Mutating a nanobody against an ABM domain protein

The surface this nanobody covers is a mostly helical patch, bordered by a strand, where charged and polar side chains mingle with hydrophobic ones. It belongs to the target, an ABM domain-containing protein from a Pseudomonadales bacterium. Every structure and outcome here is computed rather than measured.

Target sequence: MYKVLVILKVANFDALKEFESKASELMSRYNGKIVKAFETVRNSNGTGEEVHLIEFQDENCFKNYRSDLWHTENKKLRDLAISETEIILNSREKTYP

Starting nanobody: EVQLVESGGGLVQAGGSLRLFCAASGFTVSDYSIAWLRQAPGKRREWVALIYEDGDTRYADSVKDRFTISRDNAKNTVSLQMNSLKPEDTAIYFCARTEWFGPDLWGQGTQVTVSS

The two are predicted to dock like this:
């Protein structure tokens, strides 16, 4: 599995819910999914932060997901939902006793 | 200030070739996925070719084996070599930067017109 951490600065949590519902459908067509999603900050003005662990069958699946023109067609909803994205590629799961 | 500027468009006869250039300023092209897209009159914008950060390339089926995307890190440019041009390749061609998902920076576009 190819694991990716996505750190989002959230501009609007309601828009994010709508966007991620649609993005999850696209991810599944590329053999990917959101494994975990954590709300890490919620501000009183409706902004905040989330951290998502997503995974794909392999790196090529992730590259194909990134390049799908669906992202261009849905940029307005994404921009309403998300003000900034940071990605950490090829993450490994670890366990501590 | 970050910027993308396309050049190299023009009028060419079917079967001919053109080379488009995308010059970046304010950022390093190899840190991003860079794509060429095109929009023909009355049609939706479509991707044509991509070059990823690691140098991997992807092409739309309609241009595969005719178009080649390449990157020149020393000049901070991305180019699109277009061979065996057809009238259906007529469009405005845009380069776009994608940090992660979908374009976050566009050029103004360059017109390519292929006459029969």
């Amino acid at each position: 599995m190819y694991k990716v951490l996505v750190i989002l600065k959230v501009a609007n949590f309601d828009a994010l819910k709508e966007f991620e519902s649609k993005a999850s459908e696209l991810m599944s067509r590329y053999n990917g999914k959101i494994v975990k999603a954590f709300e890490t900050v919620r501000n009183s003005n409706g902004t905040g932060e989330e951290v998502h662990l997503i995974e794909f069958q392999d790196e090529n699946c992730f590259k194909n997901y990134r390049s799908d023109l669906w992202h261009t067609e849905n940029k307005k909803l994404r921009d309403l939902a998300i003000s900034e994205t940071e990605i950490i590629l090829n993450s490994r799961e670890k366990t501590y006793p | 200030e970050v910027q993308l500027v396309e050049s190299g468009g023009g009028l060419v006869q079917a079967g001919g070739s053109l080379r488009l250039f995308c010059a970046a300023s304010g950022f390093t092209v190899s840190d991003y996925s860079i794509a060429w897209l095109r929009q023909a009159p009355g049609k939706r914008r479509e991707w044509v070719a991509l070059i990823y950060e690691d140098g991997d390339t992807r092409y739309a089926d309609s241009v595969k084996d005719r178009f080649t995307i390449s990157r020149d890190n020393a000049k901070n440019t991305v180019s699109l070599q277009m061979n065996s041009l057809k009238p259906e390749d007529t469009a405005i061609y845009f380069c776009a930067r994608t940090e992660w998902f979908g374009p976050d920076l566009w050029g103004q576009g360059t017109q390519v017109t292929v006459s029969s």

Residues are numbered sequentially along each chain, not by an antibody scheme. Each round mutates the best design so far and is compared with it. Mutations are always in the binder.

What does T98G/W100H/G102A do in CDR3? Binder W100 rests on target R66, I87 and L89, with a backbone hydrogen bond to R66. T98 grazes target R66, and G102 grazes R66 and H71.

Result: The variant ranks lower, and the model cannot place it with confidence. Histidine offers less hydrophobic surface than tryptophan, which may matter, but the mutations cannot be judged separately.

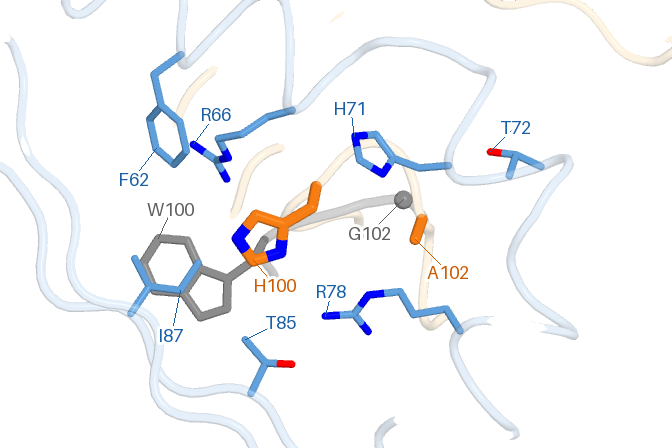
W100H and G102A laid onto the earlier pose near target R66, H71 and I87, with old side chains gray, new ones orange and target residues blue. Here and below, any dashes link polar atoms that lie close in one sampled model; only those that persist from model to model count as bonds in the text.

How does D56W/R58L/W100V fare? In CDR2, D56 forms a salt bridge with target K63 and R58 hydrogen-bonds to target N60 and N64, while W100 reaches the target's strand.

Result: It is less likely to bind, by the model, and has no reliable pose. Hydrophobic side chains cannot replace those polar bonds, and valine has little of tryptophan's reach.

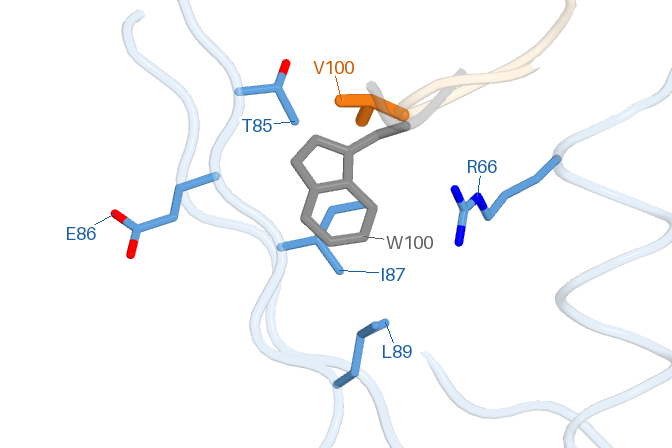
W100V beside target R66, I87 and L89.

What about D56Y/G102E? D56 pairs with target K63, and G102 lies lightly against target R66 and H71.

Result: The pair is computed to be unfavorable, with the binder's placement uncertain. Tyrosine gives up a salt bridge, and glutamate may crowd a spot that had no side chain.

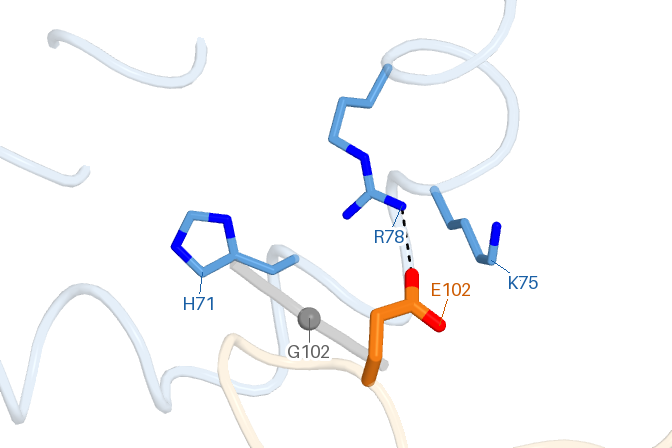
G102E near target H71, K75 and R78.

Where does D54S/D56N/P103I lead? Both CDR2 aspartates form salt bridges with target K63, though D54 also sits near the like charge of target E59. In CDR3, P103 brushes target T72.

Result: This design ranks lower and yields no dependable complex. Losing both charges around K63 may cost more than easing the repulsion from E59 repays.

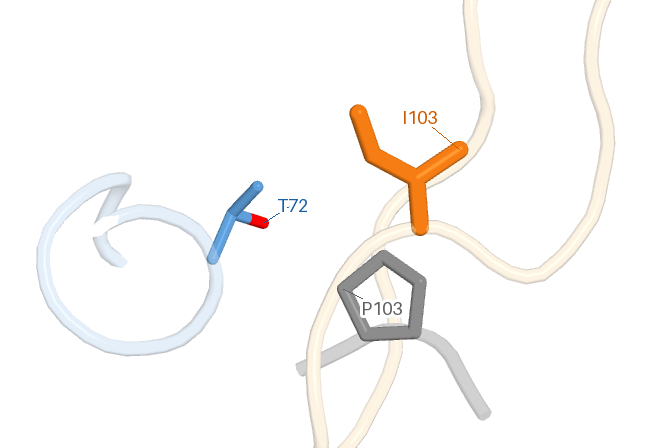
P103I next to target T72.

How does the model treat E53N/W100Y? E53 in CDR2 forms a salt bridge with target R66, which W100 also lies against.

Result: Binding is less likely, by the model, and no pose is convincing. A lost charge and a smaller ring could each loosen the hold on R66.

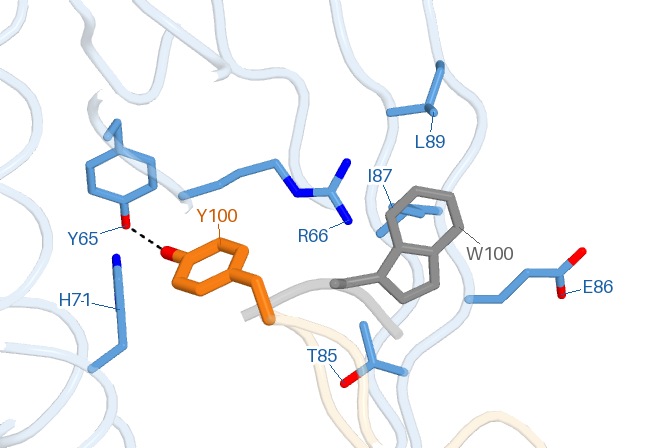
W100Y among target R66, I87 and L89.

What follows from S33T/R58Y/F101W? S33 in CDR1 just reaches target R66, and R58 bonds to target N60 and N64. F101 in CDR3 nestles among target F62, Y65, R66, H71 and I87.

Result: The set is computed to be unfavorable, without a trustworthy pose. Tryptophan may fit the pocket poorly, or tyrosine may fail to replace arginine's bonds.

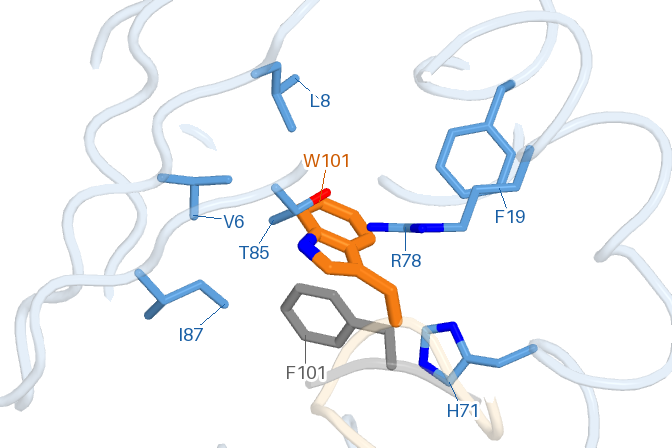
F101W laid onto the earlier pose near target H71, R78, T85 and I87.

What happens with Y52F/T98L/P103V? Y52 in CDR2 leans on target K63 and hydrogen-bonds to its backbone and to target S67. T98 and P103 make glancing contact with target R66 and T72, respectively.

Result: The variant ranks far higher and becomes the best design so far. F52 lies against target K63 and R66, V103 meets target T72 and bonds to it through the backbone, and L98 has no lasting contact. Binder S33 gains a hydrogen bond to R66 as binder E99 loses its backbone bond there. Without its hydroxyl, the ring may settle better against the long lysine and arginine side chains, though the credit belongs to the whole set.

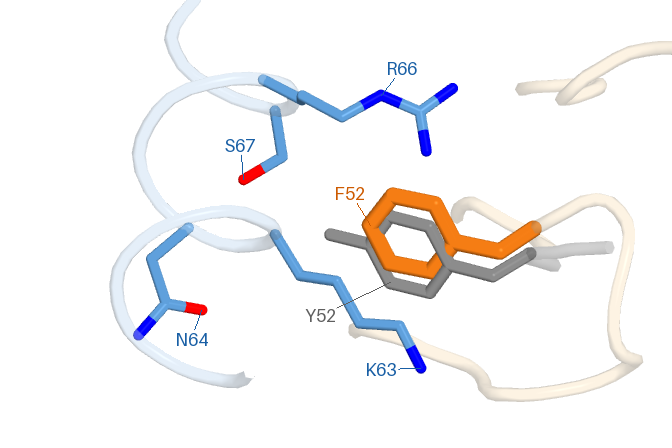
Y52F beside target K63, R66 and S67.

How does D54L/V103Y compare? D54 sits between attraction to target K63 and repulsion from target E59, while V103 holds target T72.

Result: It ranks lower. L54 makes no steady contact. Y103 keeps the backbone bond to T72, reaches target S67 and L69, and bonds to the S67 backbone. Binder L37 and R45 now touch L69, and L98 touches target R66, but S33 and F52 lose R66 and L50 loses S67. The new contacts apparently do not repay these losses and the missing salt bridge.

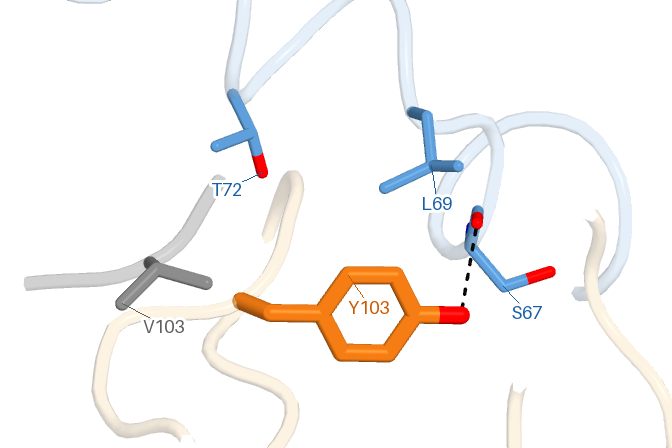
V103Y with target S67, L69 and T72.

What does F52Y/D56S/R58E bring? All these CDR2 residues touch target K63, D56 through a salt bridge. F52 also meets target R66, and R58 bonds to target N60 and N64.

Result: The design is far less likely to bind, by the model, which finds no firm placement. Altering so much around K63 plausibly dismantles the CDR2 contact patch.

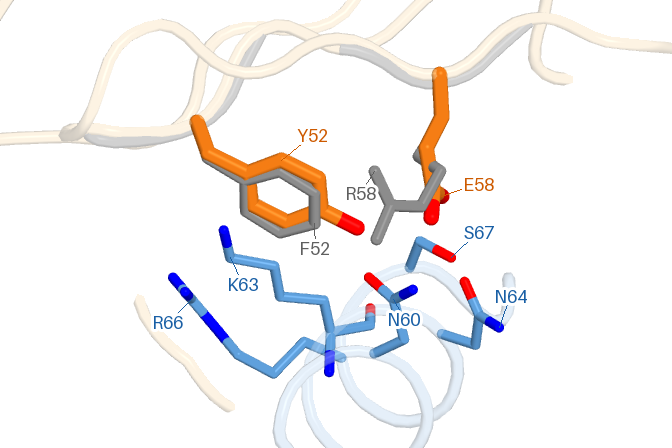
R58E and F52Y laid onto the earlier pose near target N60, K63, N64 and R66.

What comes of D31S/F52H? D31 in CDR1 has no stable target contact, while F52 spans target K63 and R66.

Result: The pair is computed to be strongly unfavorable. S31 stays out of contact, and H52 keeps K63 but loses R66. The smaller, more polar ring is the likelier cause, as the contact change is there.

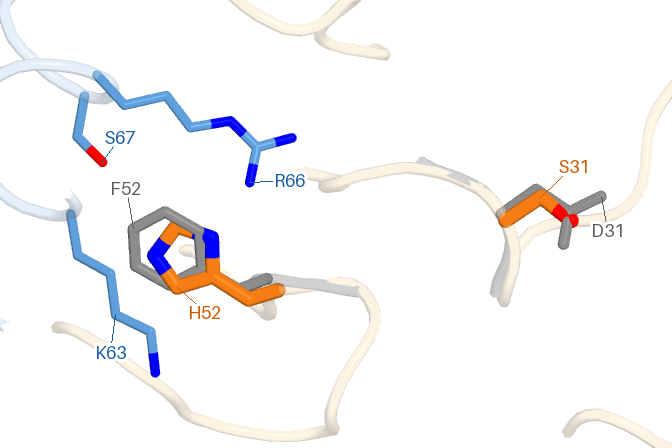
F52H and D31S, with target K63, R66 and S67.

What about R58N/V103A? R58 bonds to target N60 and N64 and lies along K63, while V103 rests on target T72.

Result: This variant ranks lower. N58 retains only the bond to N64, and A103 only the backbone bond to T72. Both shorter side chains seem to sacrifice useful reach.

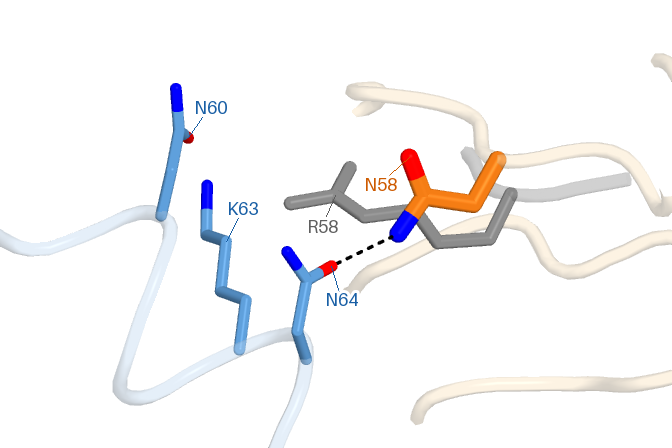
R58N facing target N60, K63 and N64.

How does R58D/D104N fare? R58 engages target N60, K63 and N64, and D104 in CDR3 skims target K75.

Result: It ranks much lower, with no credible pose. Aspartate probably cannot span the distance arginine did, and would bring negative charge to the region of target E59. D104N may contribute too.

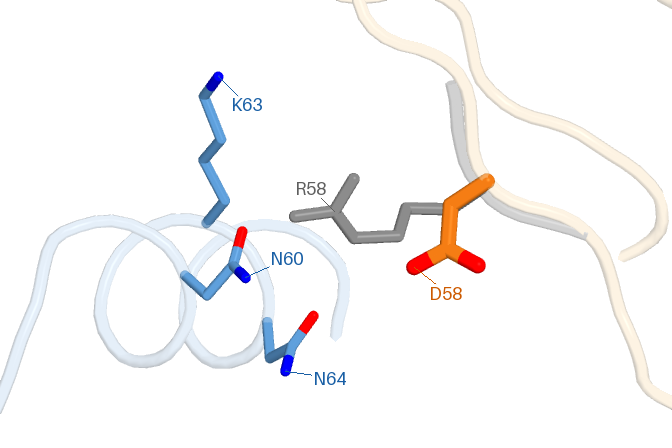
R58D laid onto the earlier pose by target N60, K63 and N64.

Where does L50Y/E99Q lead? L50 in CDR2 sits against target S67, and E99 in CDR3 now only brushes target R66.

Result: The pair is computed to be favorable and is carried forward. Y50 still covers S67, and Q99 makes a backbone hydrogen bond to R66. A broader side chain or a subtly shifted loop could be responsible.

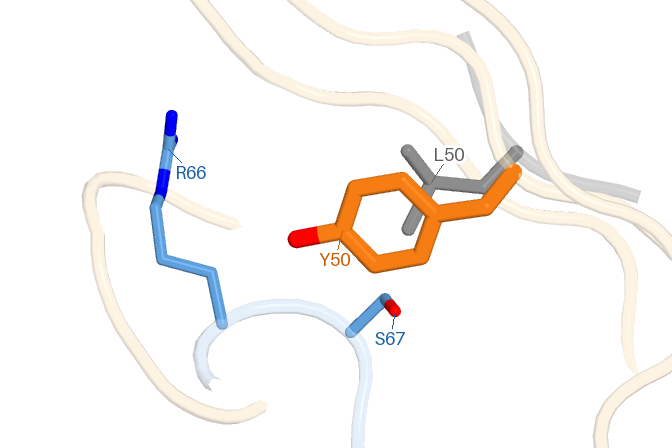
L50Y near target R66 and S67.

What does L98D/V103P do? L98 has no consistent target contact, while V103 touches target T72 and bonds to it through the backbone.

Result: The design is more likely to bind, by the model, and both mutations are kept. D98 grazes target R66. The restored P103 rests on T72 and makes its backbone bond to target K75 instead, while binder Q99 and W100 lose theirs to R66. The contacts do not clearly explain the gain, though an acid near R66 and a stiffer loop might help.

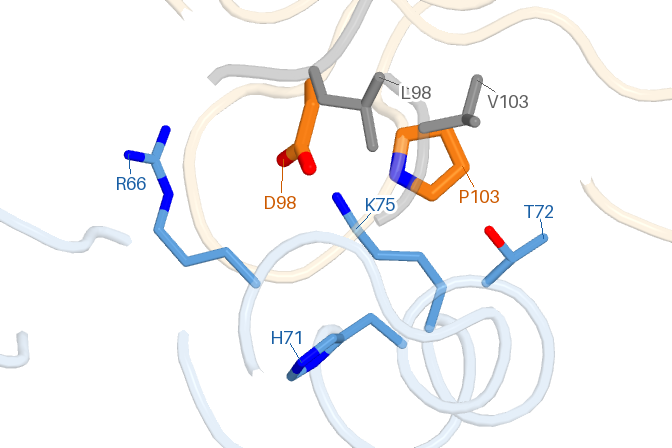
V103P and L98D with target R66, T72 and K75.

What happens with Y50L/F52Y/F101W? Y50 covers target S67, F52 spans target K63 and R66, and F101 occupies the pocket of target F62, Y65, R66, H71, R78 and I87.

Result: The set ranks far lower, and its pose is unresolved. Positions 50 and 52 revert while the pocket receives a larger ring, so the cause is unclear.

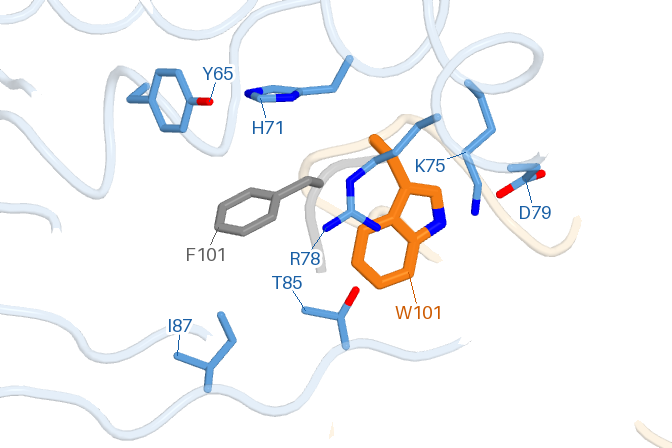
F101W laid onto the earlier pose near target Y65, H71, R78 and I87.

And F52Y/F101W, with Y50 left in place? F52 again starts against target K63 and R66, and F101 in its pocket.

Result: This pair is computed to be highly unfavorable, so the previous drop did not require Y50L. Y52 keeps both neighbors and regains hydrogen bonds to target S67 and the K63 backbone. W101 gains target T85 and a backbone bond to R78, but loses F62 and R66. Binder W47 leaves target L69, and P103 loses its bond to target K75. The larger ring may displace the binder, and the added hydrogen bonds do not rescue it.

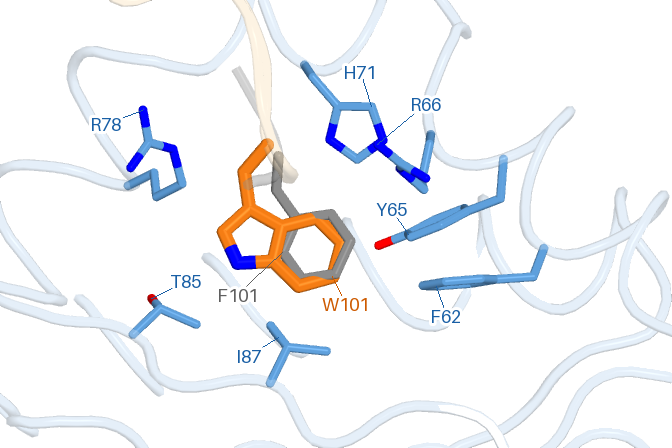
F101W among target F62, Y65, H71, R78 and T85.

What follows from F52T/W100L/F101D? F52, W100 and F101 all contact target R66, with the latter two also covering target I87.

Result: Binding is far less likely, by the model, and no pose stands out. Removing these rings and putting a charge in a partly hydrophobic pocket probably strips away the core of the interface.

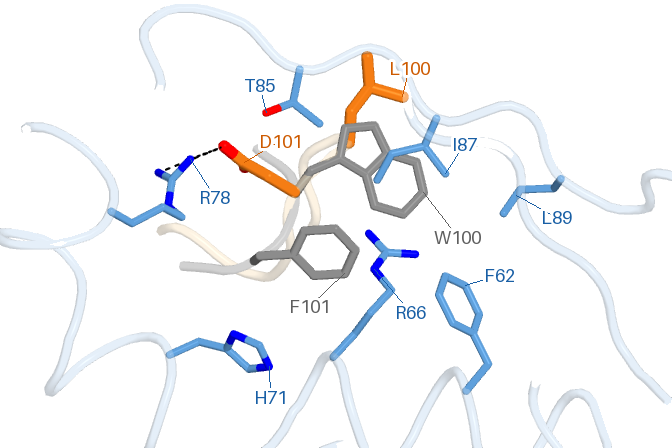
F101D and W100L near target F62, R66, I87 and L89.

The best design overall is the one produced by L98D/V103P. It differs from the start by L50Y/Y52F/T98D/E99Q, ranks far higher and has a confidently predicted interface.

Final nanobody: EVQLVESGGGLVQAGGSLRLFCAASGFTVSDYSIAWLRQAPGKRREWVAYIFEDGDTRYADSVKDRFTISRDNAKNTVSLQMNSLKPEDTAIYFCARDQWFGPDLWGQGTQVTVSS

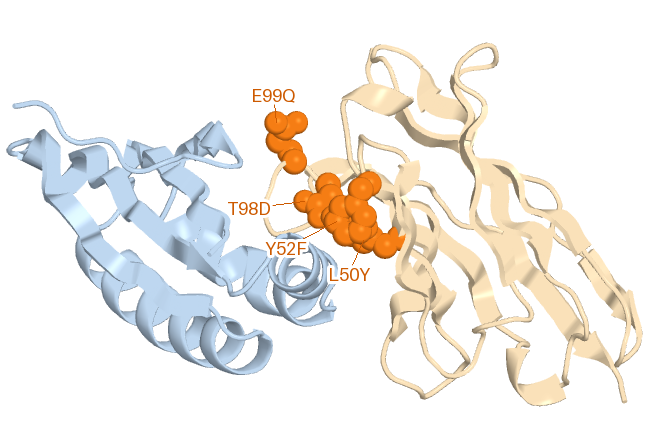
The final complex, with the target pale blue, the binder pale orange and side chains that differ from the start as orange spheres.

The predictions favor aromatic rings around target R66: binder F52 across K63 and R66, W100 over R66, I87 and L89, and F101 in the pocket lined by F62, Y65 and H71. Around them they favor binder acids E53 for target R66 and D54 and D56 for target K63, with S33 bonding to R66 and a long R58 reaching target N60 and N64.

At the edges, the favored design sets Y50 on target S67 and P103 by target T72 and K75, with D98 and Q99 in CDR3. Its framework adds W47 on target L69, W106 on T72 and a salt bridge from R44 to target E73.

The predictions argue against polar side chains at binder position 52, smaller ones at 100, tryptophan or aspartate at 101, replacing R58 and neutralizing the CDR2 acids. Since every mutation came with others, these preferences are inferences from combinations.